Researcher: How does a nanobody grip a site of strands and loops where arginines and acidic residues sit among hydrophobic side chains? The target is a Streptomyces NPCBM/NEW2 domain-containing protein.

Target sequence: MGSVDLRGRTYPQSVSLRVDRDTLPANDVEYSLGGSWKRFVATIGVSDDSPTGGSLTFELNGDNRILYMQQLSKGDPRELRFAVAGMQTLKLKVKFTRGEYYDNYSHGVWGDARLEK

Starting nanobody, numbered sequentially: QVQLVESGGGVVQPGRSLRLSCAASGSTSNINDMGWYRQAPGKQRELVASIYVGNGITNYADSVKGRFTISRDNSKNTMYLQMNSLKPEDTAVYYCYALLELPLSPRSVESYLYWGQGTQVTVSS

This is the structural model for those sequences.
Amino acid sequence: MGSVDLRGRTYPQSVSLRVDRDTLPANDVEYSLGGSWKRFVATIGVSDDSPTGGSLTFELNGDNRILYMQQLSKGDPRELRFAVAGMQTLKLKVKFTRGEYYDNYSHGVWGDARLEK
Amino acid sequence: QVQLVESGGGVVQPGRSLRLSCAASGSTSNINDMGWYRQAPGKQRELVASIYVGNGITNYADSVKGRFTISRDNSKNTMYLQMNSLKPEDTAVYYCYALLELPLSPRSVESYLYWGQGTQVTVSS
């Protein structure tokens, strides 16, 4: 986890997922919740230092179902506050948006990503 | 606020069927999806099936695919789980849930999760 800027704001404890059009067009990380957490909170967006380009698709999956999905371009971050009570797994996923052309890589960021009880 | 009331649980022999119902009341217009989790003694709660309110897309755990069918009656705010070919492994307390998504601003989304009290399903010879 590290510091990343989204729309000019710094998010010091972020999960940054790099995607590469040719070699890694989607990336994810999965967490075991064990049913112990009530909320997931993050500010999601394309990092300010990513090359200029199109959009990334962000997915939040709980127990293998989509809780939230959104296409975001640089400069358009979104705050998420999602209930996850009773869920066993949480997956943070980023991919290139289907049908768009981009530079070779980009970073989809889950800014200050955290679980709350 | 959303209240969920399950019904339809019971004791049945293996191979038989049950139909669970979940009636939603209260502030139901923002429900994004509904579904069922189950919890067997000594096990963690697991997703069984879900259905999206807007488009009707369904999702099933591998262990119930082909045997269970989730459906929703939009006019009654009621969700159903048809459970066919029941096995002893299906024995659990079944909880319905509803997930609400609220766009608080153009750049902020919040969700809320509501649970029913549960209904027992027991499959035994």

Modeller: It has to cover nonpolar surface without leaving buried polar groups unpaired. All structures and binding changes here are a computational model's predictions, not observations.

Researcher: Take Y97F+S111T in the binder's CDR3. Y97 lies against target R65 and hydrogen-bonds to it, while S111 bonds to the backbone of target R81 and A83 and touches F82.

Modeller: This mutant is predicted to be strongly deleterious. No reliable pose emerges, so the lost hydroxyl and the added methyl both remain suspects.

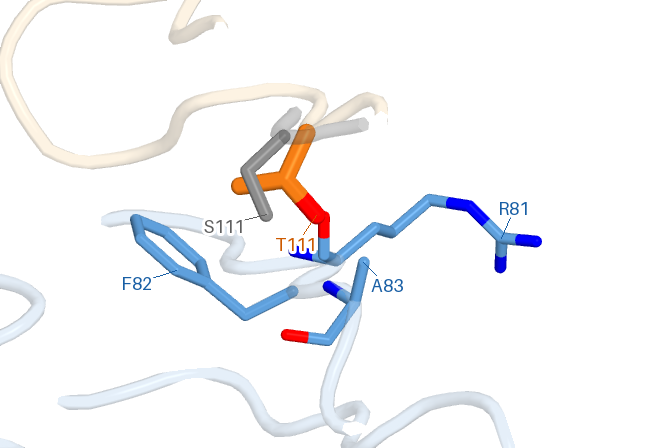
S111T overlaid on the baseline pose near target R81, F82 and A83, with the old side chain gray, the new orange and the target blue. Dashes in these pictures mark polar contacts in a single prediction; only those that persist from model to model count as bonds in the text.

Researcher: What about V109A+L113Y, also in CDR3? V109 contacts target Y68 and F82 and pairs backbones with target E79 and R81. L113 rests on target A85.

Modeller: Predicted affinity is much lower, and the binding geometry is uncertain. Alanine may cover too little hydrophobic surface, or tyrosine may be too bulky.

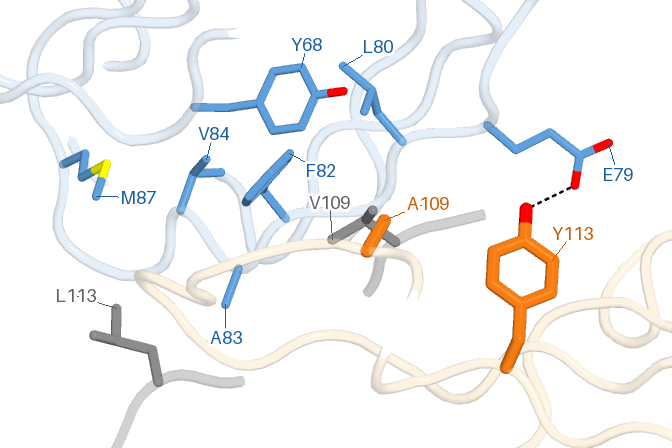
V109A+L113Y near target Y68, F82, A83 and M87.

Researcher: D33G+V109K changes that valine along with CDR1's D33, which forms a salt bridge with target R65.

Modeller: It is far inferior by the score, with no dependable placement. Glycine cannot keep the bridge, and lysine may bring charge onto an aromatic patch.

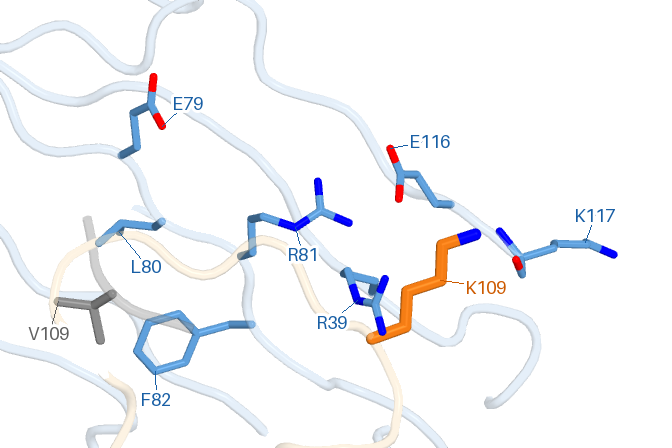
V109K overlaid on the baseline pose near target E79, R81 and F82.

Researcher: And R107H+S111D? CDR3's R107 bridges to target D76, pairs backbones with E79 and lies against the similarly charged R7. Binder S111 sits on target F82.

Modeller: The pair is predicted to diminish binding sharply. Without a trustworthy structure, I can only suspect the lost bridge or a carboxylate beside the target's phenyl ring.

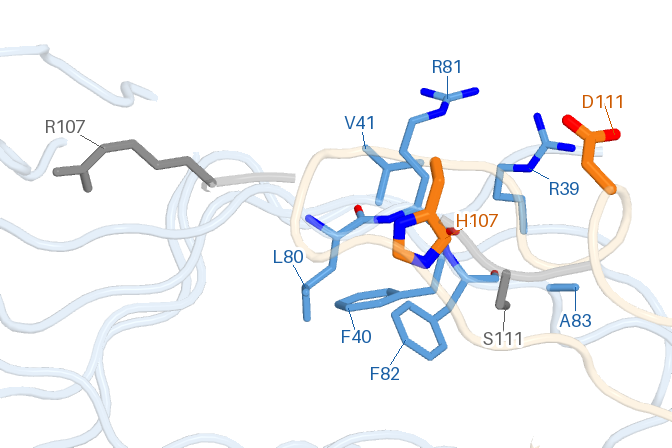
R107H+S111D overlaid on the baseline pose near target R39, R81 and F82.

Researcher: Y97L+V109N replaces the tyrosine on target R65 and the valine on target Y68 and F82.

Modeller: Predicted affinity is far lower, and the pose is unresolved. Leucine's side chain cannot hydrogen-bond to arginine, and asparagine may be too polar for the rings.

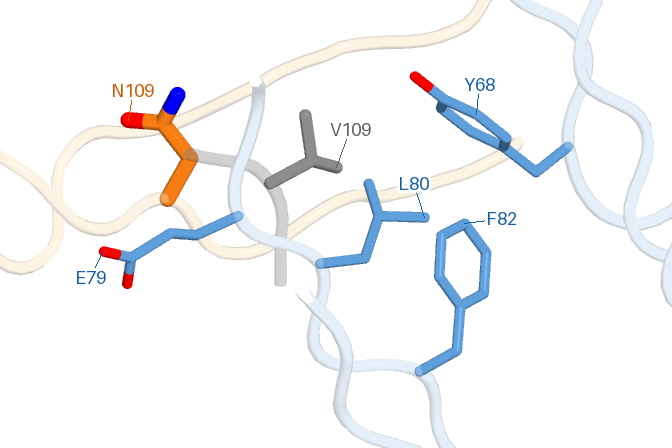
V109N near target Y68, E79, L80 and F82.

Researcher: How does Y97N+S111D fare, altering the contacts with target R65 and the target's R81 to A83 stretch?

Modeller: It is predicted to be severely deleterious, with no credible pose, so the starting design remains the baseline. Aspartate at 111 is again a suspect, but never appears alone.

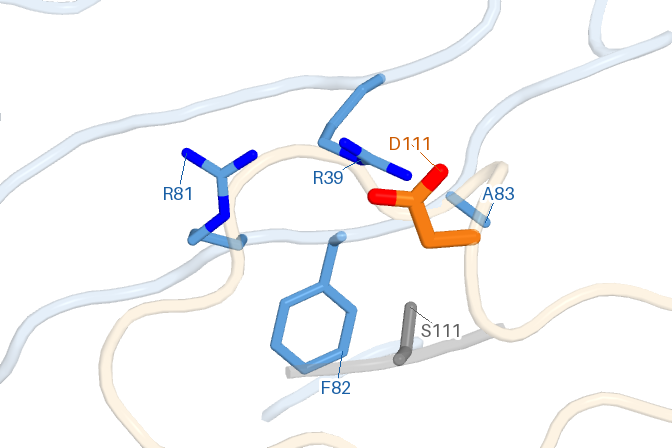
S111D overlaid on the baseline pose near target R39, R81, F82 and A83.

Researcher: Y97E+L99Q changes that same partner of target R65, plus a CDR3 leucine touching target L67.

Modeller: This is predicted to boost binding and becomes the baseline. E97 forms a salt bridge with target R65. Q99 still touches target L67, bonds to its backbone and reaches F82. These polar pairings plausibly outweigh the lost contacts of binder Y37 with target D63 and binder V109 with target Y68, though neither substitution can take sole credit.

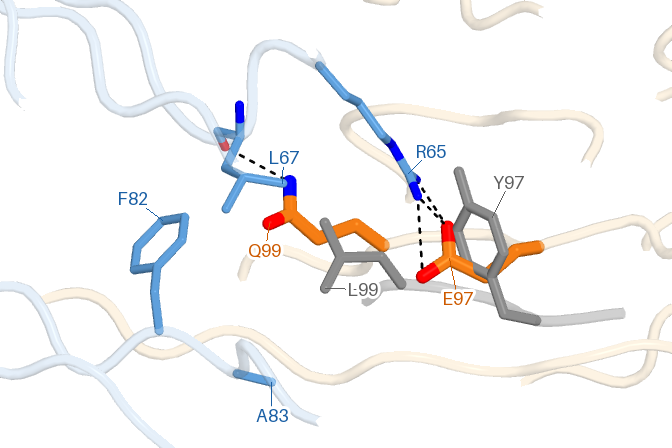
Y97E+L99Q near target R65, L67, F82 and A83.

Researcher: What of D33T+L104R? D33 bridges to target R65, and CDR3's L104 only grazes target R81.

Modeller: The mutant is superior by the score, and both substitutions carry forward. T33 hydrogen-bonds to target R65, while R104 bridges to target E79 and lies against R81 despite their shared charge. With binder E97 already pairing with target R65, an acid at 33 may be dispensable.

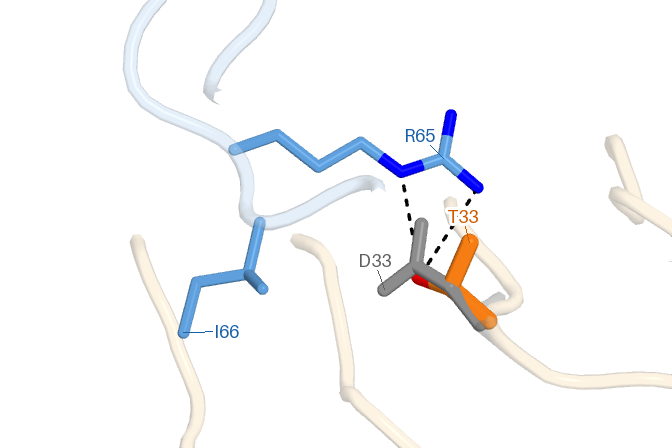
D33T near target R65 and I66.

Researcher: Consider S50R+R107K. CDR2's S50 touches target R65, and R107 runs alongside the backbone of target E79.

Modeller: It is predicted to be highly deleterious, and no convincing complex forms. An arginine beside target R65 could crowd and repel it, although the lysine may contribute too.

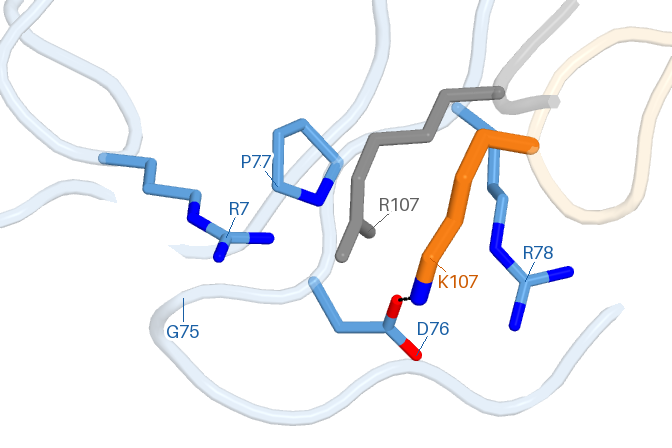
R107K near target R7, D76, P77 and R78.

Researcher: And Y52F+R104L? CDR2's Y52 contacts target I66, Y68 and M69, bonding to the M69 backbone. R104 bridges to target E79.

Modeller: Predicted affinity is lower. F52 loses the hydrogen bond and the contact with target Y68, L104 loses the bridge, and binder Q99 shifts its bond from target L67 to A83. Either substitution could be responsible.

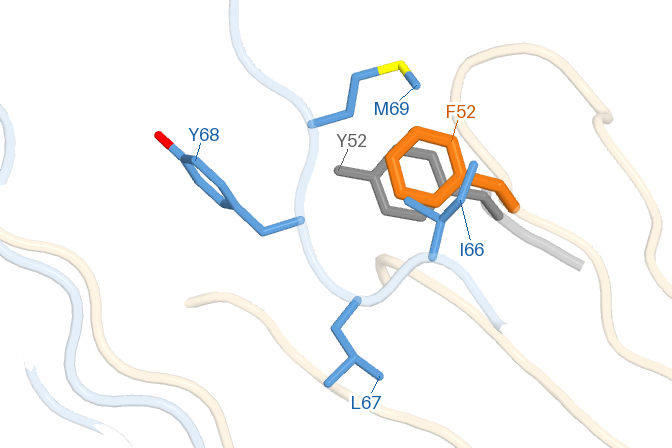
Y52F near target I66, L67, Y68 and M69.

Researcher: What happens with V109F+S111R? In this baseline V109 touches target L80 and F82, S111 touches target F82, and both bond to that strand's backbone.

Modeller: The mutant is far inferior by the score, and its placement is unclear. Both new side chains are much larger, so either might keep the two backbones from coming close enough to pair.

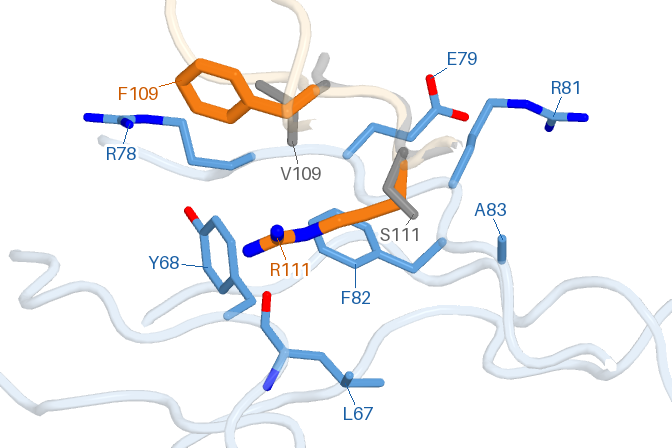
V109F+S111R overlaid on the baseline pose near target Y68, E79, R81 and F82.

Researcher: In N30L+E101L, CDR1's N30 has no lasting target contact, while CDR3's E101 lies on target Y68 and F82.

Modeller: The pair is predicted to be beneficial and joins the baseline. L101 covers the same rings, probably without the cost of stripping water from a carboxylate, and binder V109 regains target Y68. The gain comes even though binder R104 loses its bridge to target E79. L30 stays unengaged, so contacts explain no contribution it may make.

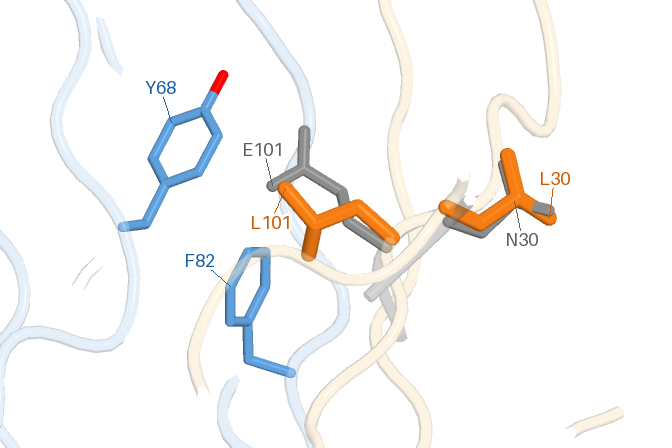
N30L+E101L, with target Y68 and F82.

Researcher: How does Y52F+R104L fare on this baseline? Y52 still meets target I66, Y68 and M69, but R104 now has no persistent partner.

Modeller: It is predicted to diminish binding. F52 keeps only target I66, giving up the bond to the M69 backbone, and binder I57 loses its contact with target I66. L104 makes no lasting contact either, which suggests that the missing hydroxyl matters, although this mutant does not isolate it.

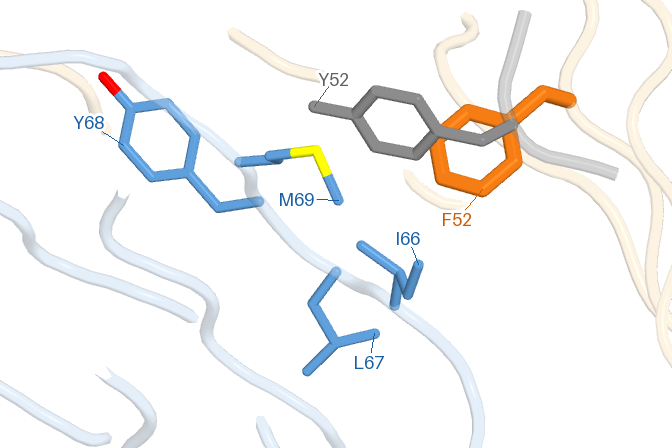
Y52F beside target I66, L67, Y68 and M69.

Researcher: N59Y+R104I changes that unengaged arginine and CDR2's N59, which hydrogen-bonds to the backbone of target N64.

Modeller: It is predicted to be neutral, so the baseline stays. Y59 rests against target N64 without the bond, I104 finds no regular partner, and binder R107 regains its bridge to target D76. The gains and losses may roughly cancel.

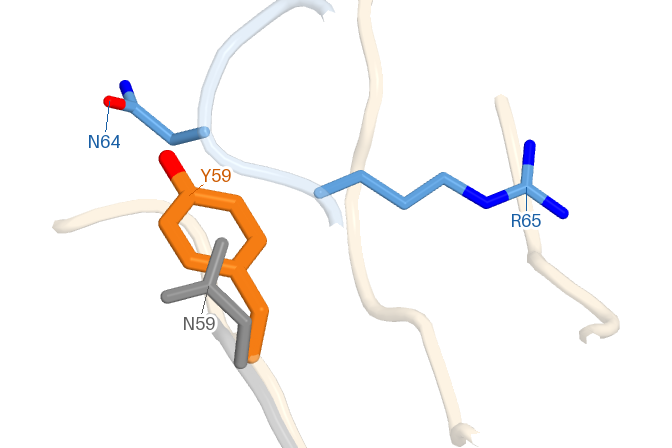
N59Y near target N64 and R65.

Researcher: And T33N+E97Y? Both old residues engage target R65, T33 through hydrogen bonds and E97 through a salt bridge.

Modeller: Predicted affinity is lower. N33 and Y97 both hydrogen-bond to target R65, and N33 also bonds to the backbone of target I66, but neither supplies a negative charge. The lost salt bridge is a plausible cause, though binder N59 and L113 also lose contacts.

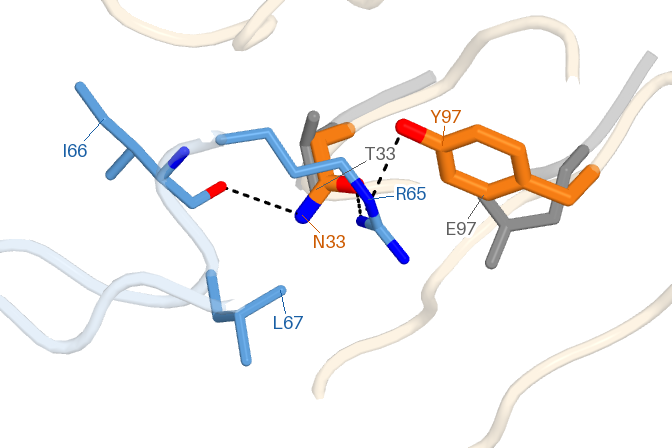
T33N+E97Y near target R65, I66 and L67.

Researcher: Which design comes out best overall?

Modeller: The one carrying N30L+D33T+Y97E+L99Q+E101L+L104R. Its predicted affinity is far higher than the starting nanobody's, and its interface is modelled with confidence.

Final nanobody: QVQLVESGGGVVQPGRSLRLSCAASGSTSLINTMGWYRQAPGKQRELVASIYVGNGITNYADSVKGRFTISRDNSKNTMYLQMNSLKPEDTAVYYCEAQLLLPRSPRSVESYLYWGQGTQVTVSS

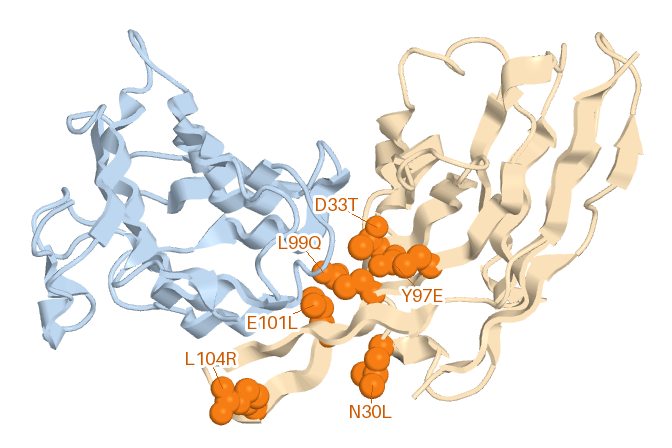
The whole final complex, with the target pale blue, the binder pale orange and side chains that differ from the start as orange spheres.

Researcher: What does this target want from a binder?

Modeller: The predictions favor surrounding target R65 with an acid at binder position 97 and hydrogen-bonding partners at 33 and 37. Along the adjoining target backbone, they favor side chains that both pack and hydrogen-bond, with binder Q99 at target L67 and binder Y52 at target M69. The target's Y68 and F82 rings suit the aliphatic L101 and V109, while binder R107, V109 and S111 pair backbones with the target strand from E79 to A83. Binder positions 59 and 104 appear more tolerant.

The predictions argue against leaving target R65 without a countercharge, putting an arginine beside it at binder position 50, or removing the hydroxyl of binder Y52. They also favor keeping the compact V109 and small S111, since every mutant that changes either ranks far lower. The substitutions all come in pairs, so each of these preferences for a single position is an inference.